Minibinder variants against a Bacteroidales helitron helicase-like protein

The target is a helitron helicase-like domain-containing protein from Bacteroidales; the sequence used may be a single domain of it. The site combines a loop near the N-terminus with nearby strands and a helix end. All structures and binding effects here are model predictions, not experimental findings.

Target sequence: MKMNGIEDFMTPQCMDIAQPNHGFFGYLLRCKCLSQEDVSGDFIFIDDGTDCFVRFPSVKSHREKIRTEWNARTGRYHDFFQGMLFYVNEDRIEDFADFMTDSPDEEIRQFLQRFMTEVRAAVQTDIPGIEPLYAVSHIGQLANDGGMQWPHIHILWGIKK

Starting binder, 78 residues: SSIFFNFPYQISRDELLSLLDYISDLKKEDPENADKYEEGKKLVEKYIEIYDSNGGTLSREQAKDFLQQIISILYGVQ

At the start, the binder's N-terminal loop lies against target Pro12 to Met15, its first helix meets target Ile17, Asp79 and Phe80, and its third helix reaches target Asp126, Ile127 and Ile159. Every change is made in the binder, and each variant is compared with its parent, the best design so far.

1. Bearing F4P + K64Y, the binder is predicted to bind much less strongly. In the parent, loop residue Phe4 rests on target Glu7, and Lys64 in the third helix on target Asp126. The variant cannot be placed reliably. Restricting the loop with proline or removing a positive charge beside the aspartate might contribute.

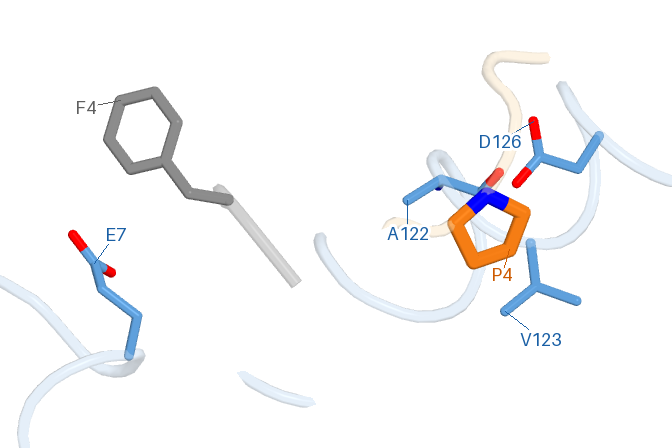
F4P laid onto the parent's pose near target Glu7, Ala122, Val123 and Asp126, with the old side chain gray, the new one orange and target residues blue. The close-ups each come from a single predicted structure, whose polar contacts are dashed; the text follows the consensus of the predictions, so the two can differ.

2. I3P + K46E + I71F is expected to weaken binding. Binder Ile3 and Lys46 have no lasting target contact, whereas Ile71 in the third helix sits against target Phe80 and Ile159. A phenyl ring may be too bulky there, but no dependable pose emerges to check this.

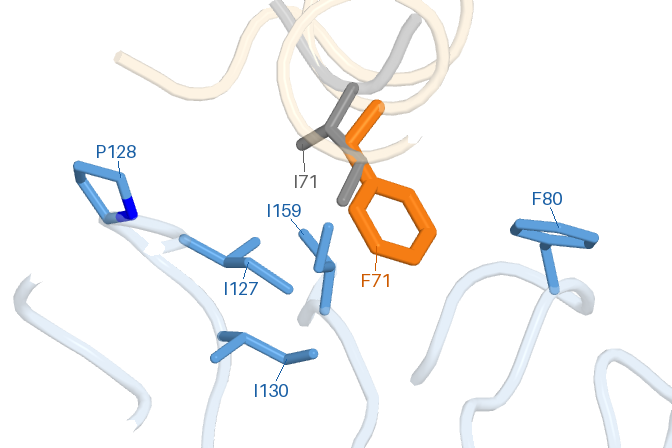
I71F with target Phe80, Ile127, Pro128 and Ile159.

3. Owing to L19R + Y22S + K64E, the modelled complex weakens greatly. The parent's Leu19 and Tyr22, in the first helix, both cover target Phe80, and Tyr22 hydrogen-bonds to the backbone of target Asp79. The new pose is uncertain. Plausibly, arginine and serine strip away nonpolar cover while Glu64 repels target Asp126.

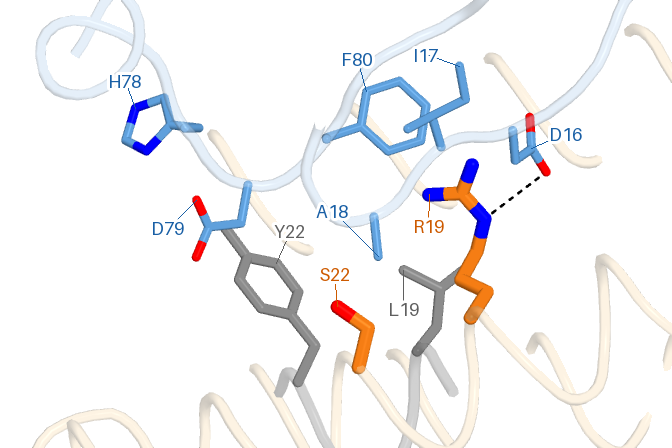
L19R and Y22S with target Ile17, Asp79 and Phe80.

4. For the I3H + Y22F + I71N variant, the predicted strength of binding shrinks. Again no pose is trustworthy. Phe22 lacks the hydroxyl that probably bonds to the target's Asp79 backbone, and Asn71 offers a polar amide to target Phe80 and Ile159, so either could be costly.

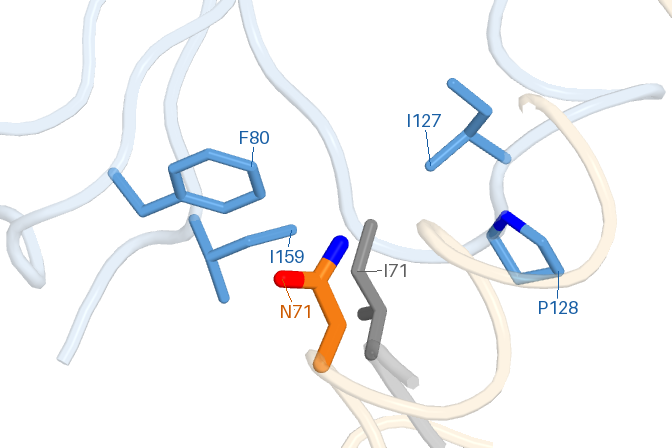
I71N with target Phe80, Ile127 and Ile159.

5. One would expect the F7I + P8Q + Y22K variant to bind far more tightly than the parent. Lys22 gives up the tyrosine's packing but keeps the backbone hydrogen bond to target Asp79 and adds a salt bridge with it. Binder Arg60 also pairs with target Asp126. In the loop, Ile7 retains only target Pro12 and Val123 from the phenylalanine's broad patch, and Gln8 grazes the target loop where proline packed. The charge pairs are a plausible source of the gain, though no change is isolated. This variant becomes the parent.

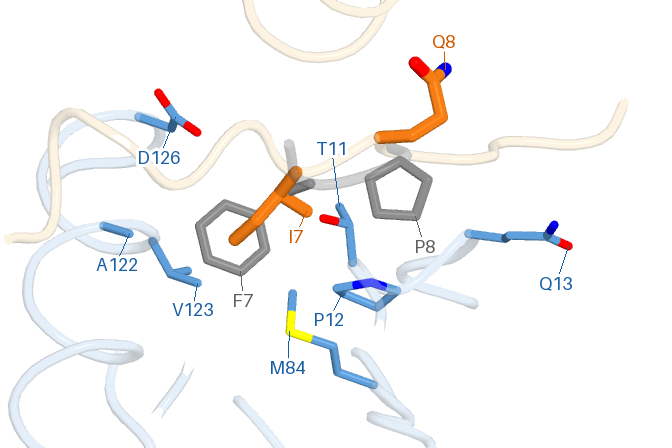
F7I and P8Q with target Pro12, Gln13 and Val123.

6. Bearing I3P + E15D + I71L, the binder is predicted to bind more strongly. Asp15, in the first helix, lies on target Met15, away from the like-charged target Asp16 that glutamate approached. Leu71 keeps target Ile159 and trades Phe80 for Phe81, while Pro3 stays clear. The pose shifts: binder Gln8 settles on target Thr11, Ile7 reaches target Ala122, and Gln10 makes a main-chain hydrogen bond with target Pro12. This closer loop fit may outweigh the loss of Lys22's backbone bond and Leu19's packing on target Phe80. All three changes carry forward.

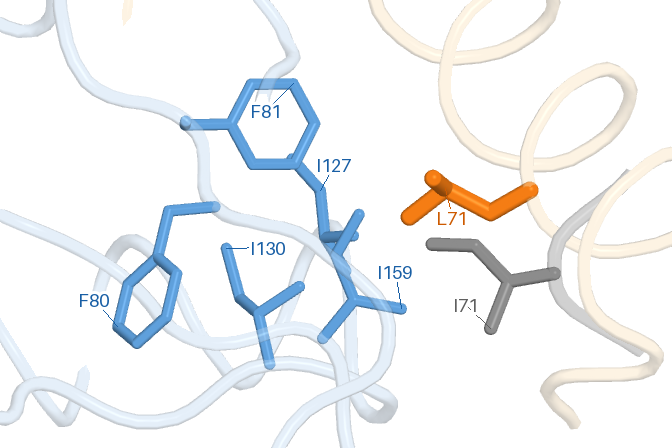
I71L with target Phe80, Phe81 and Ile159.

7. I7V + Q8N + V77I is expected to weaken binding sharply. Val7 holds target Pro12 but no longer reaches Ala122 or Val123, and Asn8 loses glutamine's packing and backbone hydrogen bond at target Thr11. Near the C-terminus, Ile77 moves from target Gly129 to Ile159. The binder shifts and Gln10 loses its bond to target Pro12, suggesting that the shortened side chains seat the loop poorly.

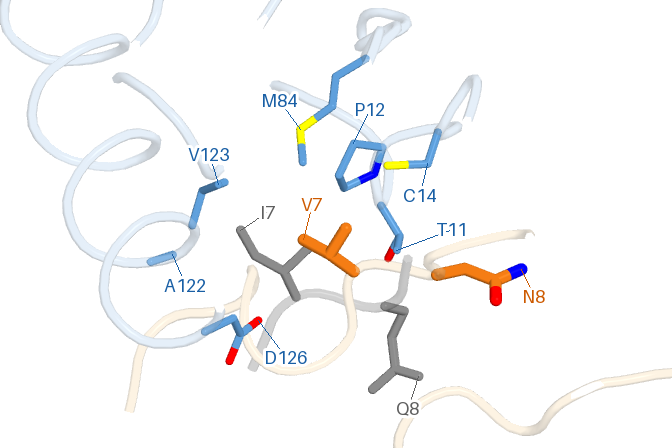
I7V and Q8N with target Thr11, Pro12, Ala122 and Val123.

8. Owing to P3T + K22Q + Q78E, the computed complex becomes much weaker. Neutral Gln22 only brushes target Asp79, where lysine formed a salt bridge. Thr3 stays off the target and Glu78 remains peripheral, making the lost charge pair the likeliest cause. The pose also moves, with binder Phe5 gaining contacts as Ile7, Gln8 and Gln10 lose some.

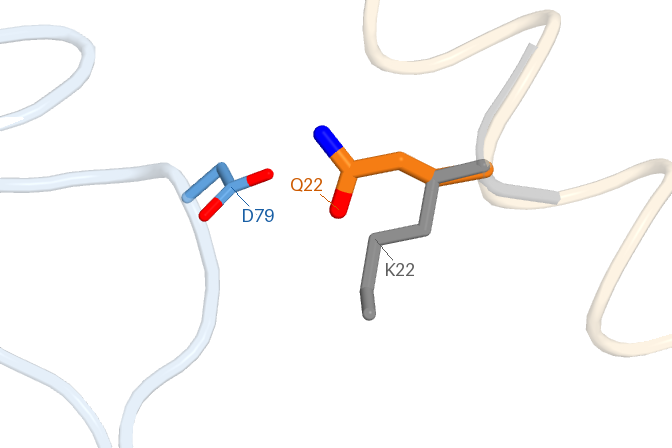
K22Q with target Asp79, the old binder laid onto the new pose.

9. For the I7T + Q10S + D15S variant, predicted binding strength falls. Small, polar Thr7 leaves the nonpolar patch of target Pro12, Ala122 and Val123. Ser10 keeps a main-chain bond to target Cys14 but loses the one to Pro12. Ser15 hydrogen-bonds to target Asp16, but both it and binder Ile11 come off target Met15. The new bond apparently cannot repay the lost packing.

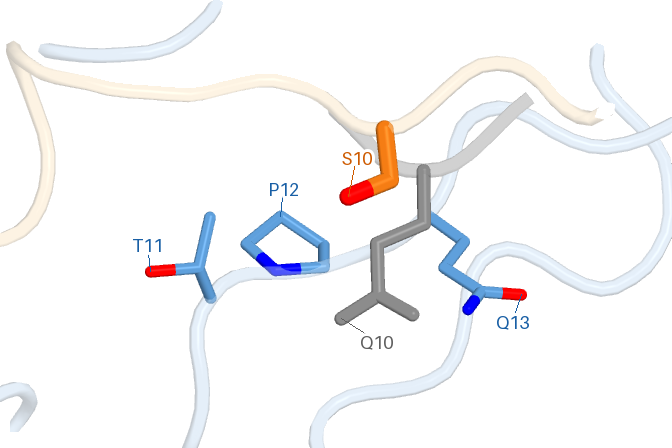
Q10S with target Thr11, Pro12 and Gln13.

10. One would expect P3Y + L67I to bind more weakly than the parent. Tyr3 finds new contacts with target Ile6 and Glu7, while Ile67 in the third helix keeps target Ile127 and swaps Phe81 for Phe80. The pose shifts, costing the bond from Gln10 to target Pro12 and packing on target Met15. Extra contact at the binder's tip seems a poor exchange for these.

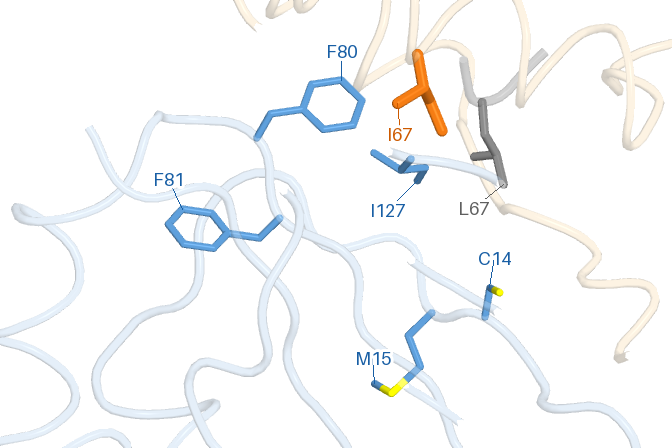
L67I with target Phe80, Phe81 and Ile127.

11. Bearing F4M + Q8E + L19I, the binder is modelled as binding far less strongly. Glu8 abandons target Thr11 for Gln13, Ile19 loses leucine's faint touch on target Met15, and position 4 has no lasting contact either way. Binder Ile7, Gln10 and Ile11 also lose contacts as the pose moves. A charge at position 8 may unsettle the loop.

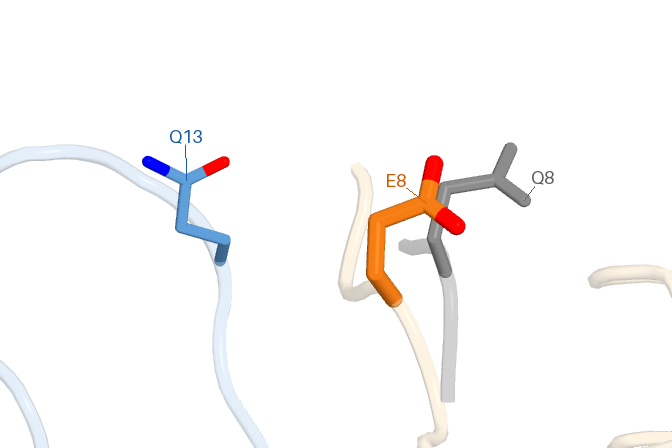
Q8E with target Gln13, the old binder laid onto the new pose.

12. P3K + Y9M + L67W is expected to weaken binding greatly. The parent's Tyr9 spans target Pro12, Cys14, Asp126 and Ile127 and hydrogen-bonds to Asp126. Met9 cannot make that bond and lies instead on target Phe81, Met84 and Ile127. Trp67 keeps leucine's partners, and Lys3 finds none. With neighboring loop contacts also lost in a shifted pose, the tyrosine looks like an anchor.

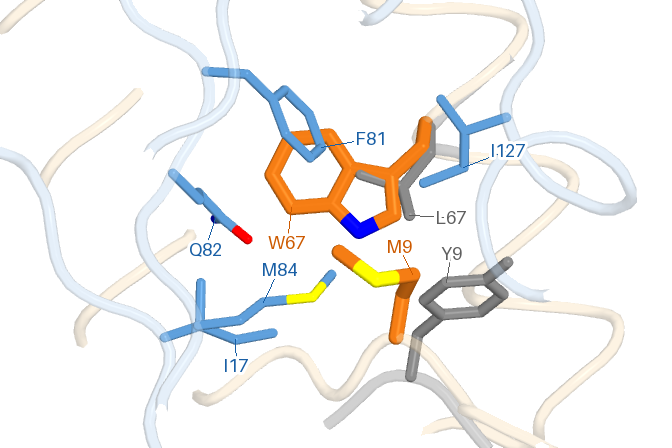
Y9M and L67W with target Phe81, Met84 and Ile127, the old binder laid onto the new pose.

13. Owing to L19F + K64I, the predicted complex strengthens. Phe19 packs against target Ile17, where leucine merely grazed Met15; the larger ring probably closes a nonpolar gap. Ile64 rests on target Asp126 as lysine did, so that contact needs no positive charge. The gain comes even though binder Asp15 now lies near the like-charged target Asp16. This variant is the new parent.

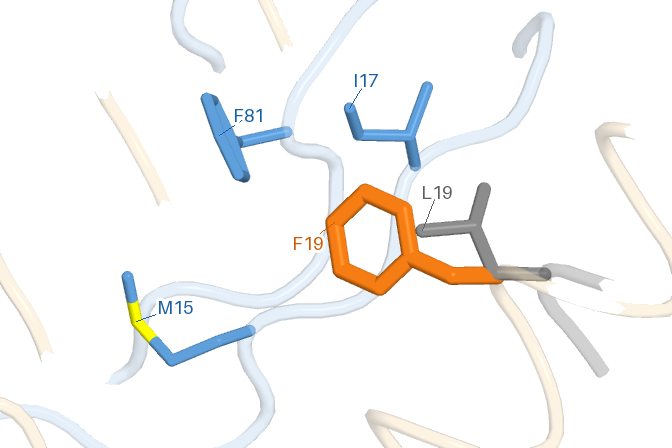
L19F with target Met15, Ile17 and Phe81.

14. For the F5M + K22Q variant, the computed strength of binding drops. Met5 loses the phenylalanine's contact with target Ile6, and Gln22 touches target Asp79 without a salt bridge. The binder repositions, bringing Phe4 onto the target but pulling Gln8 off target Thr11. As in variant 8, removing the charge at position 22 accompanies a loss.

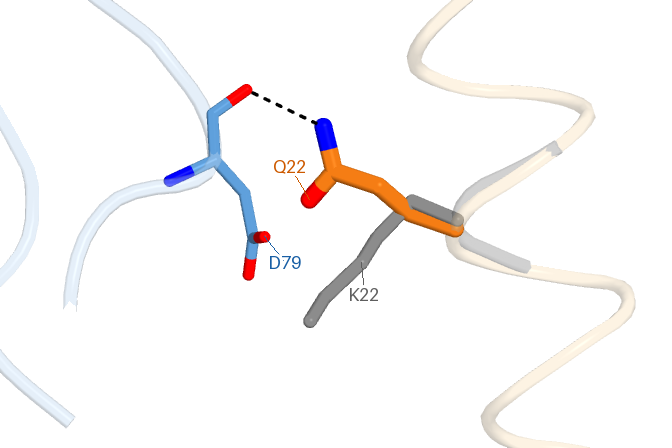
K22Q with target Asp79, the old binder laid onto the new pose.

15. One would expect Y9V + V77L + Q78V to bind much more weakly than the parent. No reliable pose is found. The parent's Val77 and Gln78 only meet the edge of the site, at target Gly129 and Pro128. The stronger suspect is Val9, too short to replace tyrosine's packing and unable to bond to target Asp126.

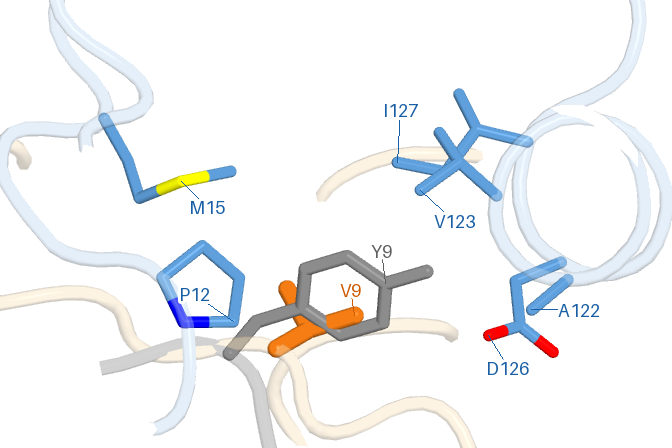
Y9V laid onto the parent's pose, with target Pro12, Met15, Asp126 and Ile127.

16. Bearing R60Y + Y75H, the binder is predicted to bind much less strongly. Both positions are in the third helix. Tyr60 replaces the salt bridge to target Asp126 with a neutral hydrogen bond. His75 still touches target Asp79 and Ile159, but loses His78 and the hydrogen bond to Asp79. The pose shifts and the loop sheds contacts, perhaps because the hold on both aspartates loosens.

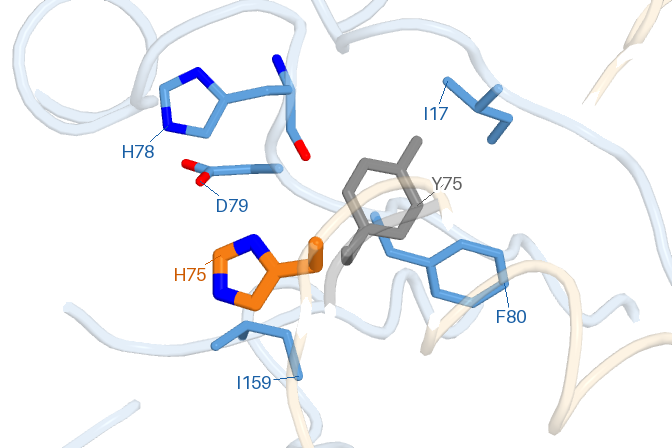
Y75H with target His78, Asp79 and Ile159.

17. Y9M + K22T + Y75D is expected to weaken binding severely. The variant has no dependable placement. It removes the side chains bonding Tyr9 to target Asp126, and Lys22 and Tyr75 to target Asp79. Asp75 may also repel that second aspartate.

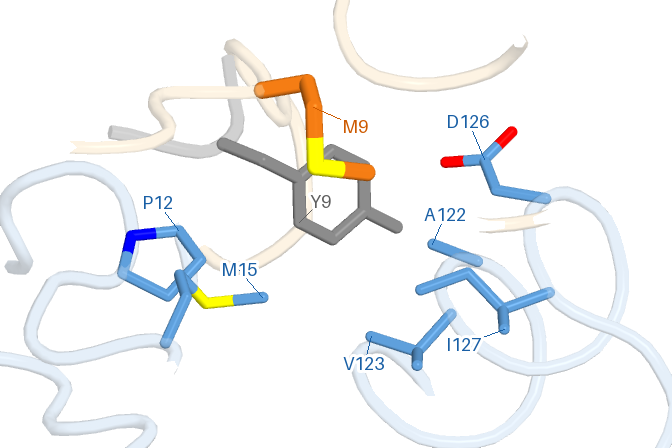
Y9M laid onto the parent's pose, with target Pro12, Met15, Asp126 and Ile127.

18. Owing to Q10M + D15N + K22Y, the modelled complex weakens markedly. In a shifted pose, Met10 lies on target Cys14 and Met84, without glutamine's bonds to Thr11 and Pro12. Asn15 hydrogen-bonds to target Asp16 but leaves Cys14 and Met15, and Tyr22 contacts target Asp79 with no salt bridge. Relieving the like-charge pairing apparently does not cover these losses.

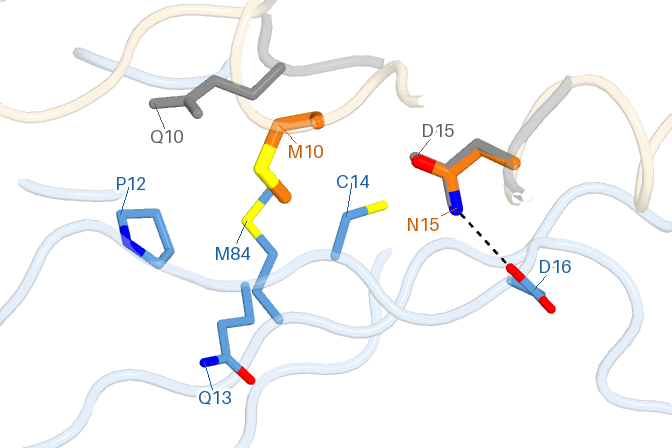
Q10M and D15N with target Pro12, Cys14, Asp16 and Met84, the old binder laid onto the new pose.

19. For the Y9R + K22P + Y75H variant, predicted binding strength shrinks greatly. The pose is unresolved. Arg9 could in principle pair with target Asp126 but lacks the ring that lay among target Pro12, Met15 and Ile127. Pro22 removes the salt bridge to target Asp79 and may distort the first helix, while His75 may again miss its hydrogen bond.

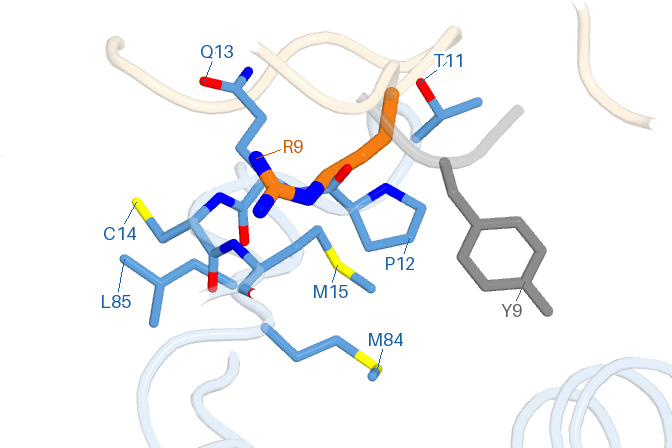
Y9R laid onto the parent's pose, with target Pro12, Cys14 and Met15.

The best design is variant 13, carrying I3P + F7I + P8Q + E15D + L19F + Y22K + K64I + I71L. Its interface is modelled with confidence, and it is predicted to bind far better than the start.

Final binder: SSPFFNIQYQISRDDLLSFLDKISDLKKEDPENADKYEEGKKLVEKYIEIYDSNGGTLSREQAIDFLQQILSILYGVQ

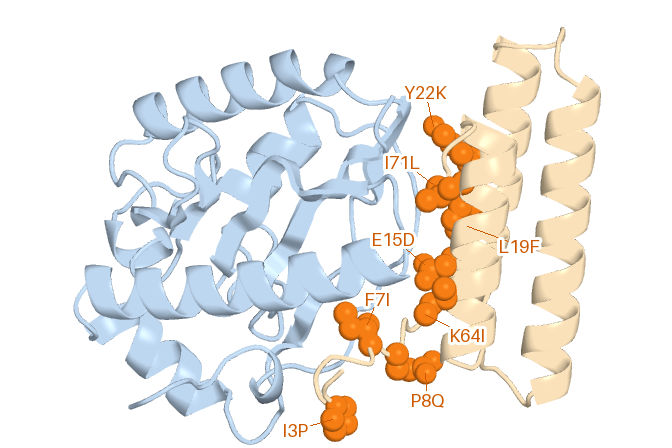
The final complex, with the target pale blue, the binder pale orange and side chains that differ from the start as orange spheres.

Since changes were always combined, preferences at single positions are inferences. The predictions favor a binder loop fitted closely to target Thr11 through Met15: isoleucine at 7 for nonpolar packing, glutamines at 8 and 10 for hydrogen bonding, and tyrosine at 9 to bridge to target Asp126. They also favor partners for two target aspartates, with binder Lys22 and Tyr75 at Asp79, and binder Arg60 joining Tyr9 at Asp126. Nonpolar residues complete the interface, with binder Phe19 on target Ile17 and binder Leu67 and Leu71 against target Phe81, Ile127 and Ile159.

The predictions disfavor replacing Tyr9 or Tyr75, removing the positive charge at 22 or 60, shortening the side chains at 7 and 8, and putting a polar or bulky residue at 71. Extra contacts from binder positions 3 to 5 bring no predicted gain when the rest of the loop loses its seat.